Substitutions in a minibinder against a nuclear transport factor 2 family protein

Target sequence: MQEKIPQQLALLYAKYVDDKEFDKMGAIMVDDVKMGSHGFGSNTLEEFKEQLKFLDTFSATMHLIGNQLGEWDGDNYSGETYCVASHIYEKDGVPHKMEMGIRYTDSISAVGDTYKYTERYLNVVWEQDLPLTMG

Starting binder sequence: SDDDKGKKKLKLLFIVKKKGEEEPIKEELEEVPAEEMKEKVEELFKKYVGKNKDVSYKVRLSPDKVEFIVKNAGEPFTRLILIAILNKIEQMAK

Here is the predicted structure of the unmutated complex.
């Protein structure tokens, strides 16, 4: 049960971001969650939800969750989650994909009968922005 | 008509703060055509943000009053946010 929590939260994060269901983040994040990165960061859940609204400008996004390794110390989890995040838009009438390879550094803790992120740091490994060919 | 795309005039407020400075820098662009606005936004990012990790910024576009807020700017996410801003400007021009 506890061993599956880090994967479940990462999948829910990806779903809520890609479906633009930002108001659901409270189910997986504490109110004082710290979100970090170079160029994107927040110190509260409400601030993070406001920052995510920039995603409304993309016609689609896809956060593909992959490798995950970490460990529990009691009810506290520390680990890493791999993600490829794709953002679809038009650049001067041409479809484009801006894509990032990300290694999330994740902290999760028990909150009542559930588990929530307390911190997530986004370490960008690579990025590229390329035209798409439409089928 | 479709021939008038990019002629729609927009307003932009750009606020940038460097770490350790108390007063932010504020740039306001009024009544700028959308095509010109895209160029001006790229210039503002180059001038005040660049690859600098020690800045935070907010961009507000009117009339839609859409805001983009970034703390501790950085290369990959600054590029993503810039793309988002430019994409929104193009959408507003339609």
């Amino acid at each position: 049960m506890q061993e599956k929590i880090p994967q479940q939260l990462a999948l829910l994060y990806a779903k809520y971001v890609d479906d633009k269901e930002f108001d659901k983040m409270g189910a997986i994040m504490v109110d004082d969650v710290k979100m970090g990165s170079h160029g994107f960061g927040s110190n509260t859940l409400e601030e993070f939800k406001e920052q995510l609204k920039f995603l409304d400008t993309f016609s689609a996004t896809m956060h593909l969750i992959g490798n995950q390794l970490g460990e529990w110390d009691g009810d506290n989890y520390s680990g890493e989650t791999y993600c490829v995040a794709s953002h679809i838009y038009e650049k001067d009438g041409v479809p484009h994909k801006m894509e990032m390879g990300i290694r999330y550094t994740d902290s999760i803790s028990a909150v009542g009968d559930t588990y929530k992120y307390t911190e997530r740091y986004l370490n960008v490994v690579w990025e590229q922005d390329l035209p798409l060919t439409m089928g | 008509s479709d021939d008038d795309k990019g002629k729609k005039k927009l307003k932009l407020l750009f606020i940038v703060k460097k770490k350790g400075e108390e007063e932010p820098i504020k740039e306001e662009l009024e009544e700028v055509p959308a095509e010109e606005m895209k160029e001006k936004v790229e210039e503002l990012f180059k001038k005040y943000v660049g690859k600098n990790k020690d800045v935070s910024y907010k961009v507000r576009l009117s009339p839609d009053k859409v805001e983009f807020i970034v703390k501790n700017a950085g290369e990959p996410f600054t590029r993503l946010i810039l793309i988002a801003i430019l994409n929104k400007i193009e959408q507003m021009a339609k």

The target was a nuclear transport factor 2 family protein from Gammaproteobacteria. Its site included a helix carrying Q51, F54 and T57, loop residues H38, G39 and F58, and strands bearing F40, H87, Y89, M98, M100, L122, V124 and E127. The 94-residue binder met this largely hydrophobic surface mainly with its third helix, its fourth strand and the loop between them. All structures and outcomes here came from computation, not experiment. Each variant was built on the working design, the best so far, and compared with it.

The first variant combined P76F, F77I, L80R and I83E, all in the third helix. P76 had touched target V124, F77 target G39 and F40, L80 target F54, F58, H87, M98 and M100, and I83 target F58, Y89 and M98. The predicted effect was strongly negative, and no reliable binding arrangement emerged. Placing charges at 80 and 83, where nonpolar neighbours could not make up for the loss of water, was a likely cause.

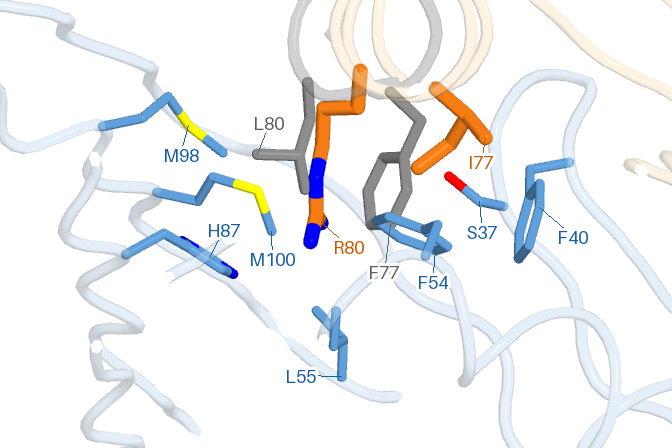
L80R and F77I near target F40, F54, H87, M98 and M100, with old side chains in gray, new ones in orange and target residues in blue. Each close-up shows one of several predicted models, with close polar atoms joined by dashes; the discussion ignores those that don't recur across predictions.

Next came R79L, L80M, I83Y and K94R. R79 had formed a salt bridge with target E127, L80 and I83 lay against the patch around target F58 and M98, and K94, in a loop, grazed target E90. The modelled interface deteriorated sharply, leaving the binder's position uncertain. Leucine could not keep the salt bridge, and tyrosine may have been too bulky at 83.

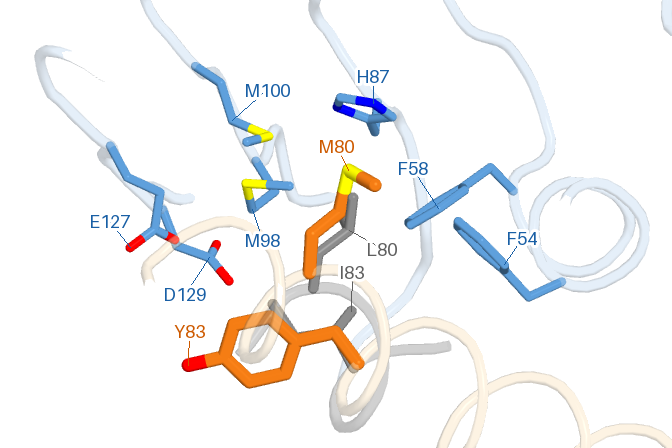
L80M and I83Y among target F54, F58, H87, M98 and M100.

Another variant joined K65G, I69F and V70G in the fourth strand with F77I. K65 had no lasting contact, I69 brushed target Q51, V70 touched target G39, and F77 lay on target G39 and F40. The set was predicted to strengthen binding and became the working design. F69 now rested against target E50 and Q51, while I77 reached target F40, M100 and L122. Neither glycine engaged the target, L80 lost target M100, and N87 lost its packing against target Y89. The broader ring at 69 and a closer hydrophobic fit at 77 may have outweighed these losses. F77I had also been in the first variant, so its value could not be read from either group alone.

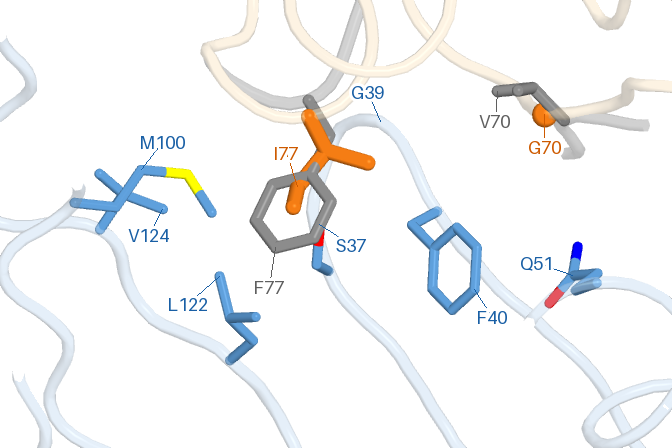
F77I and V70G near target G39, F40, Q51, M100 and L122.

F69M, N72Q, K88P and Q91Y followed. F69 had covered target E50 and Q51, and N72, in the loop, skimmed target H38 and G39. In the helix, K88 touched target T57 and Q91 hydrogen-bonded to its backbone. Predicted binding weakened greatly, and the complex could not be modelled with confidence. Proline lacks the amide hydrogen that a helix uses, so P88 may have distorted this end of the interface.

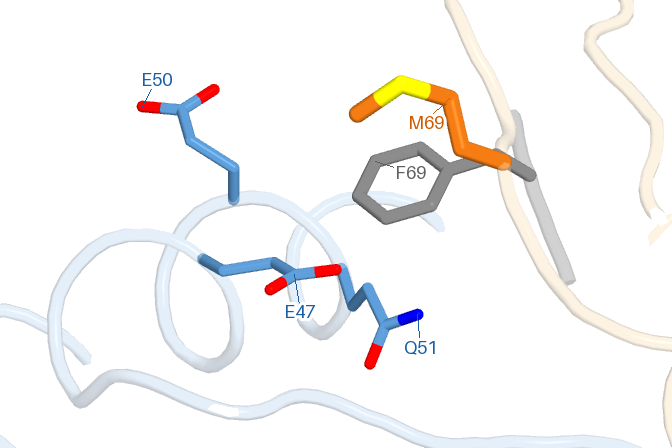
F69M beside target E47, E50 and Q51, with the variant laid onto the earlier design's pose.

N72E and E75T altered the loop, where N72 lightly met target H38 and G39 and E75 leaned on target H38. The modelled interface improved, and both were kept. T75 hydrogen-bonded to the backbone of target H38, and K71 gained a backbone-to-backbone bond with target G39, although E72 still made only glancing contact. The short, polar threonine probably helped the two loops sit together.

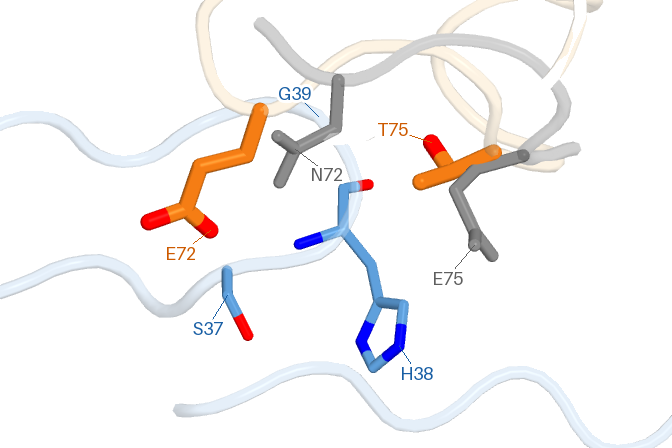
N72E and E75T beside target S37, H38 and G39.

In the variant M37L, I81F and K94R, the original M37 lay away from the target in the second helix, I81 just reached target F54, and K94 by now formed a salt bridge with target E90. The predicted effect was negative. Yet F81 contacted target F40 and F54, R94 kept the salt bridge, and L37 stayed clear. The contacts did not explain the decline, though a large ring at 81 might have strained the surrounding packing.

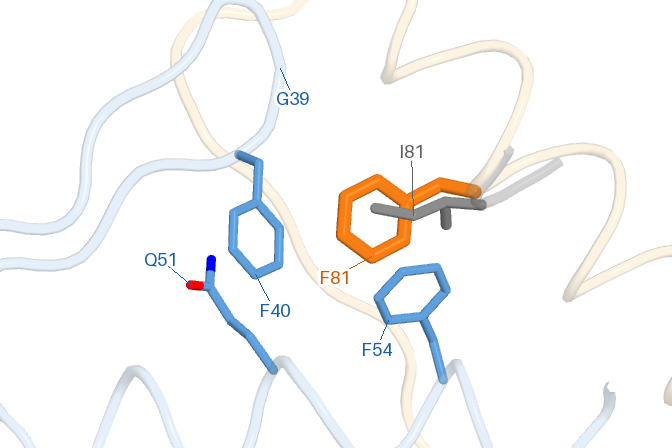
I81F near target G39, F40, Q51 and F54.

K94R was then combined with I15T in the first strand and L86D in the third helix. Of the old residues, only K94 engaged the target, at E90. This variant was predicted to strengthen binding, and all three substitutions were carried forward. None of the new side chains held a contact. K71 gained one with target F40, while binder E35 and K38 no longer sat near target D92, removing a repulsion and a salt bridge respectively. The benefit was presumably indirect, and the peripheral salt bridges appeared dispensable.

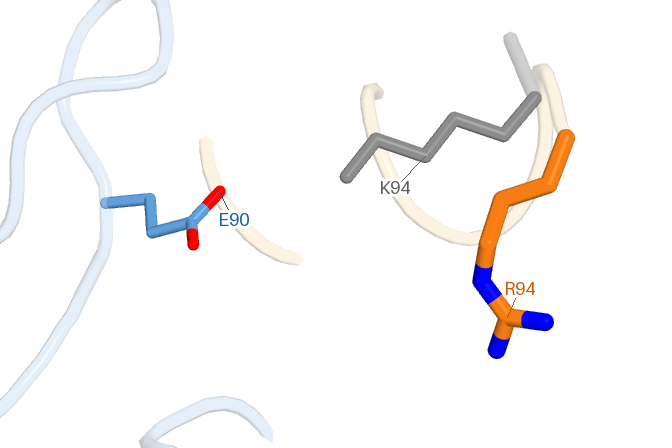
K94R and target E90.

E72R, T75N and I81L came next. In the working design E72 now hydrogen-bonded to target H38, T75 bonded to that residue's backbone, and I81 touched target F54. The predicted effect was negative and large. N75 and L81 preserved their predecessors' contacts, but R72 lay against target H38 without a hydrogen bond, and I77 lost touch with that histidine. A carboxylate can accept a bond from histidine whereas arginine's side chain is a donor, which may account for part of the loss.

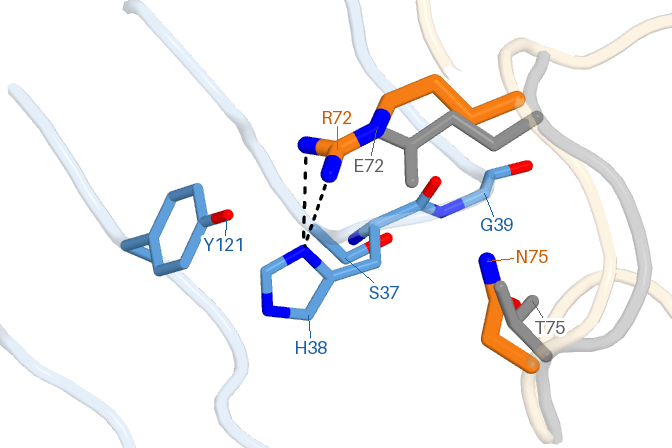
E72R and T75N near target S37, H38, G39 and Y121.

E36V and E67H replaced two glutamates, E36 away from the interface and E67 in the fourth strand, near the like-charged target E50. The modelled interface deteriorated. The repulsion disappeared and T75 gained contact with target G39, but neither new residue engaged the target. T75 also lost its hydrogen bond, I77 left target H38 and I81 left target F54. Small shifts elsewhere apparently cost more than relieving the repulsion gained.

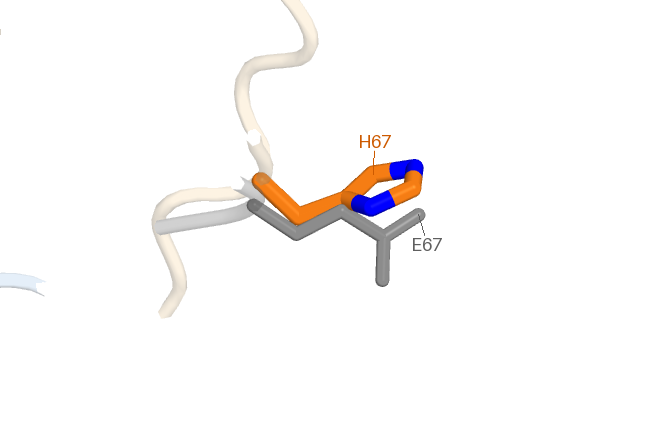
E67H, with no target residue close enough to be drawn.

The next variant carried E72D, T75R, P76E and A84D. E72 and T75 had held target H38, P76 rested on target V124 and E127, and A84 sat against target F54 and F58, its backbone bonded to target T57. Binding was predicted to weaken severely, and no dependable placement was found. E76 would have faced the negative target E127, and D84 would have pressed a charge against aromatic rings; either could have disrupted the fit.

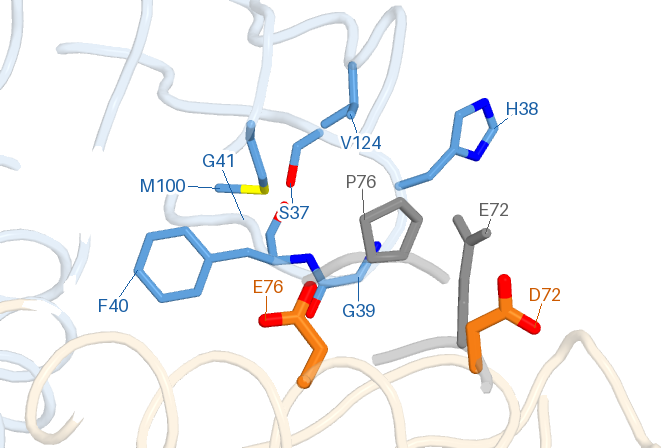
P76E and E72D near target H38, G39, F40 and V124, with the variant laid onto the earlier design's pose.

K71R and E72K changed adjacent residues. K71 had paired its backbone with target G39 and touched target F40, while E72 bonded to target H38. The pair was predicted to weaken binding. R71 kept the backbone bond but lost target F40, and K72 touched target H38 without bonding to it. I77 and I81 also lost target H38 and F54, respectively. As with E72R, a positive side chain seemed a poor partner for the histidine.

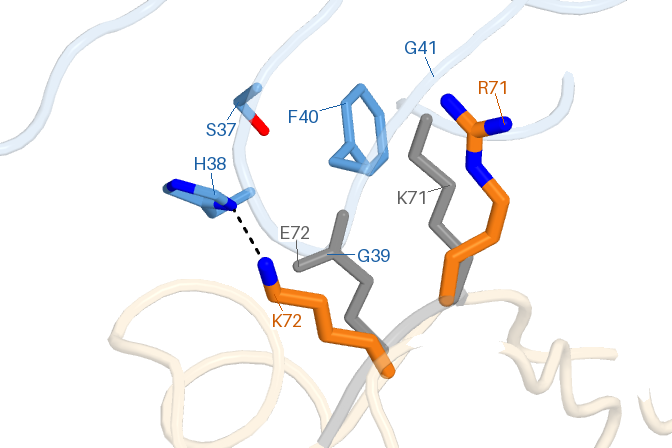
K71R and E72K beside target H38, G39 and F40.

F69L and K88L put leucines where F69 had met target Q51 and K88 target T57. The predicted effect was negative. L69 still contacted target Q51, but L88 scarcely reached target T57, and E72 lay less closely against target H38. Leucine, smaller than phenylalanine and shorter than lysine, may have covered the target helix less well.

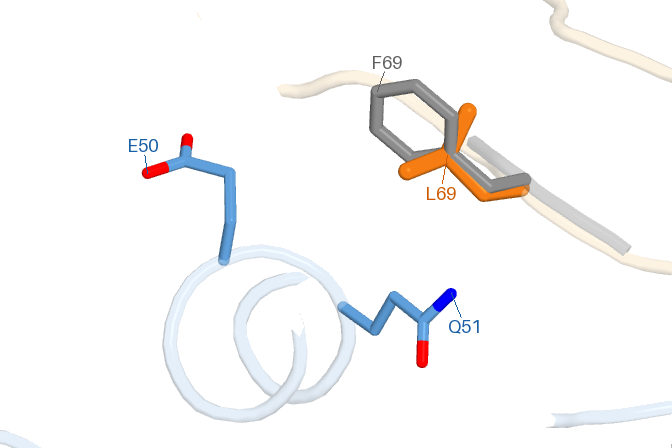
F69L beside target E50 and Q51.

F68M and L80M introduced methionines at the centre. F68, in the fourth strand, had lain across target F54 and T57, and L80 contacted target F54, F58, H87 and M98. The modelled interface deteriorated markedly. M80 retained those partners and added target M100, but M68 lost target T57, I81 lost target F54 and A84 lost target F58. Flexible methionines probably supported this cluster less well than a rigid ring and a branched leucine.

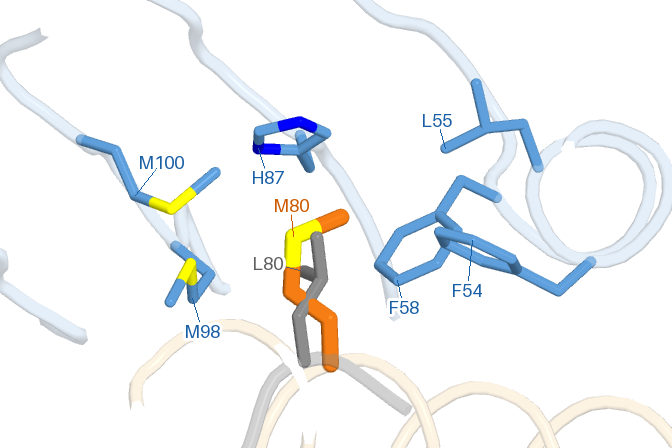
L80M among target F54, F58, H87, M98 and M100.

L29I in the second strand and A73G in the loop replaced residues with no persistent target contact. Their predicted effect was positive, and they entered the working design. Neither new residue engaged the target, but the backbone of F69 gained a hydrogen bond to target Q51. Glycine may have let the loop settle more easily, though the contacts gave no direct explanation.

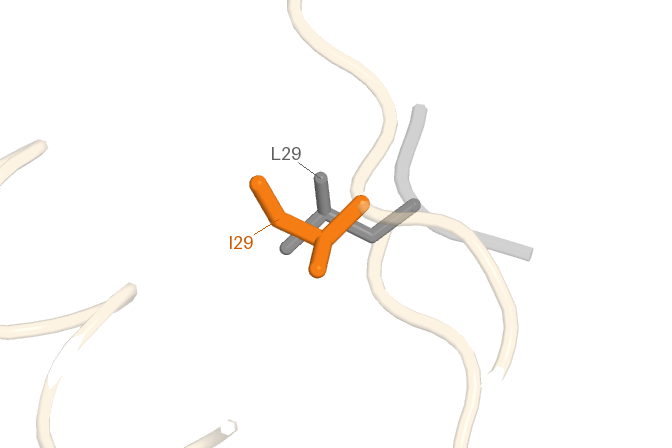
L29I, with no target residue near enough to be drawn.

F69Y, I77T and L80N each added a polar group. F69 had engaged target E50 and Q51, I77 target G39, F40, M100 and L122, and L80 target F54, F58, H87 and M98. The variant was predicted to weaken binding greatly and yielded no trustworthy complex. Threonine and asparagine probably suited the hydrophobic centre poorly, and any effect of the tyrosine could not be separated from theirs.

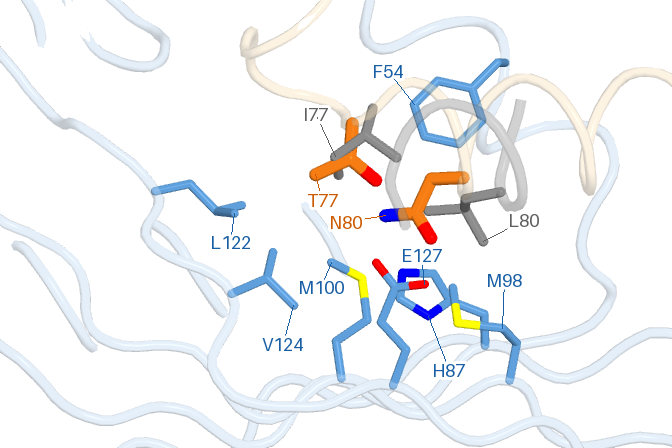
L80N and I77T near target F54, H87, M98, M100 and L122.

F69M, T75V and L80E replaced the ring beside target Q51, the threonine bonded to target H38 and the leucine against target F54 and M98. The predicted effect was strongly negative, with the binder's placement unresolved. Valine has no hydroxyl to offer the target loop, and burying glutamate at 80 was probably costly.

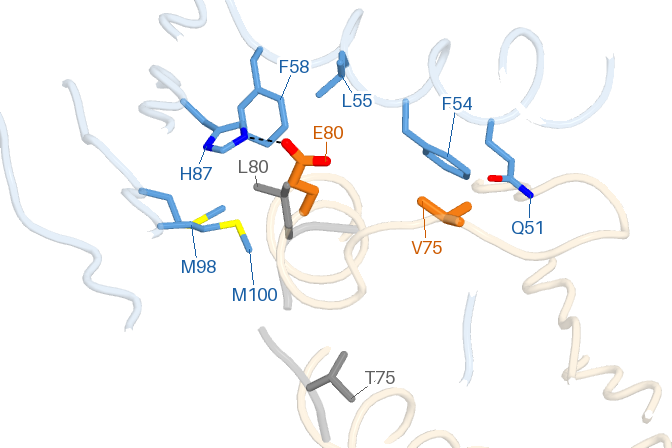
L80E and T75V, with target Q51, F54, F58, H87 and M98.

F68M and I81E changed two residues that had touched target F54, with F68 also reaching target T57. The modelled interface deteriorated badly and the binder shifted. M68 only grazed the target helix, and E81 made no lasting contact. The hydrogen bonds from F69 to target Q51, K71 to target G39 and E72 to target H38 were lost. Instead K71 touched target Q51, E72 bonded to target N43, and E67 approached the like-charged target E50. Losing hydrophobic cover over target F54 probably let the binder slide.

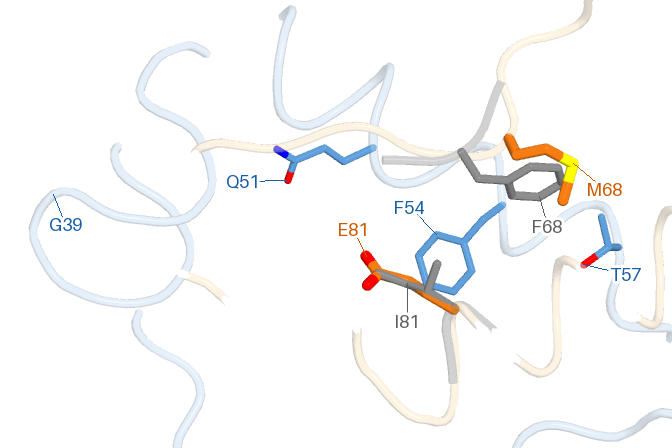
F68M and I81E near target G39, Q51, F54 and T57.

The best design overall was the one completed by L29I and A73G, which also carried I15T, K65G, I69F, V70G, N72E, E75T, F77I, L86D and K94R. Its interface was modelled with confidence, and it was predicted to bind far more strongly than the starting design.

Final binder sequence: SDDDKGKKKLKLLFTVKKKGEEEPIKEEIEEVPAEEMKEKVEELFKKYVGKNKDVSYKVRLSPDGVEFFGKEGGTPITRLILIAIDNKIEQMAR

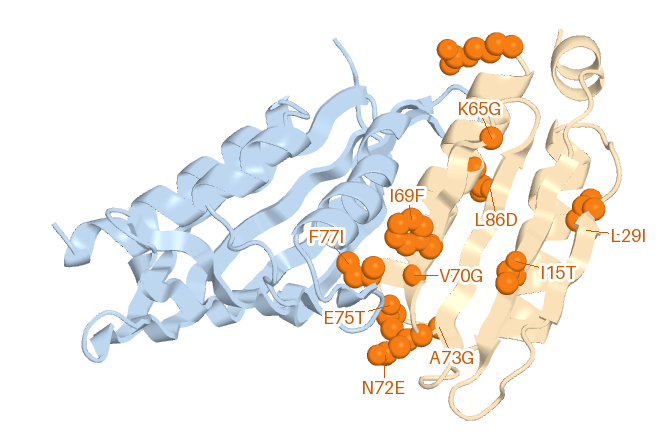
The final complex, with the target in pale blue, the binder in pale orange and side chains that differ from the start as orange spheres.

Because substitutions always came in groups, the preferences at single positions were inferences. At the centre, the predictions favored a nonpolar face on the binder's third helix: I77 against target F40, M100 and L122, and L80, I81, I83 and A84 over the patch formed by target F54, F58, H87, Y89 and M98. Phenylalanines at binder positions 68 and 69 covered the target helix. Around this core, they favored specific polar partners: the backbone of K71 for target G39, an acceptor such as E72 and a small polar residue such as T75 for target H38, R79 for target E127, and N87 and Q91 for the backbone of target T57.

The predictions disfavored variants with charged or polar residues in the nonpolar face, methionine at 68, 69 or 80, a positive charge at 72, or proline at 88. Extra bulk at 81 and relief of the repulsion at 67 brought no predicted gain in the combinations tried, while the salt bridges to target E90 and D92 could be given up.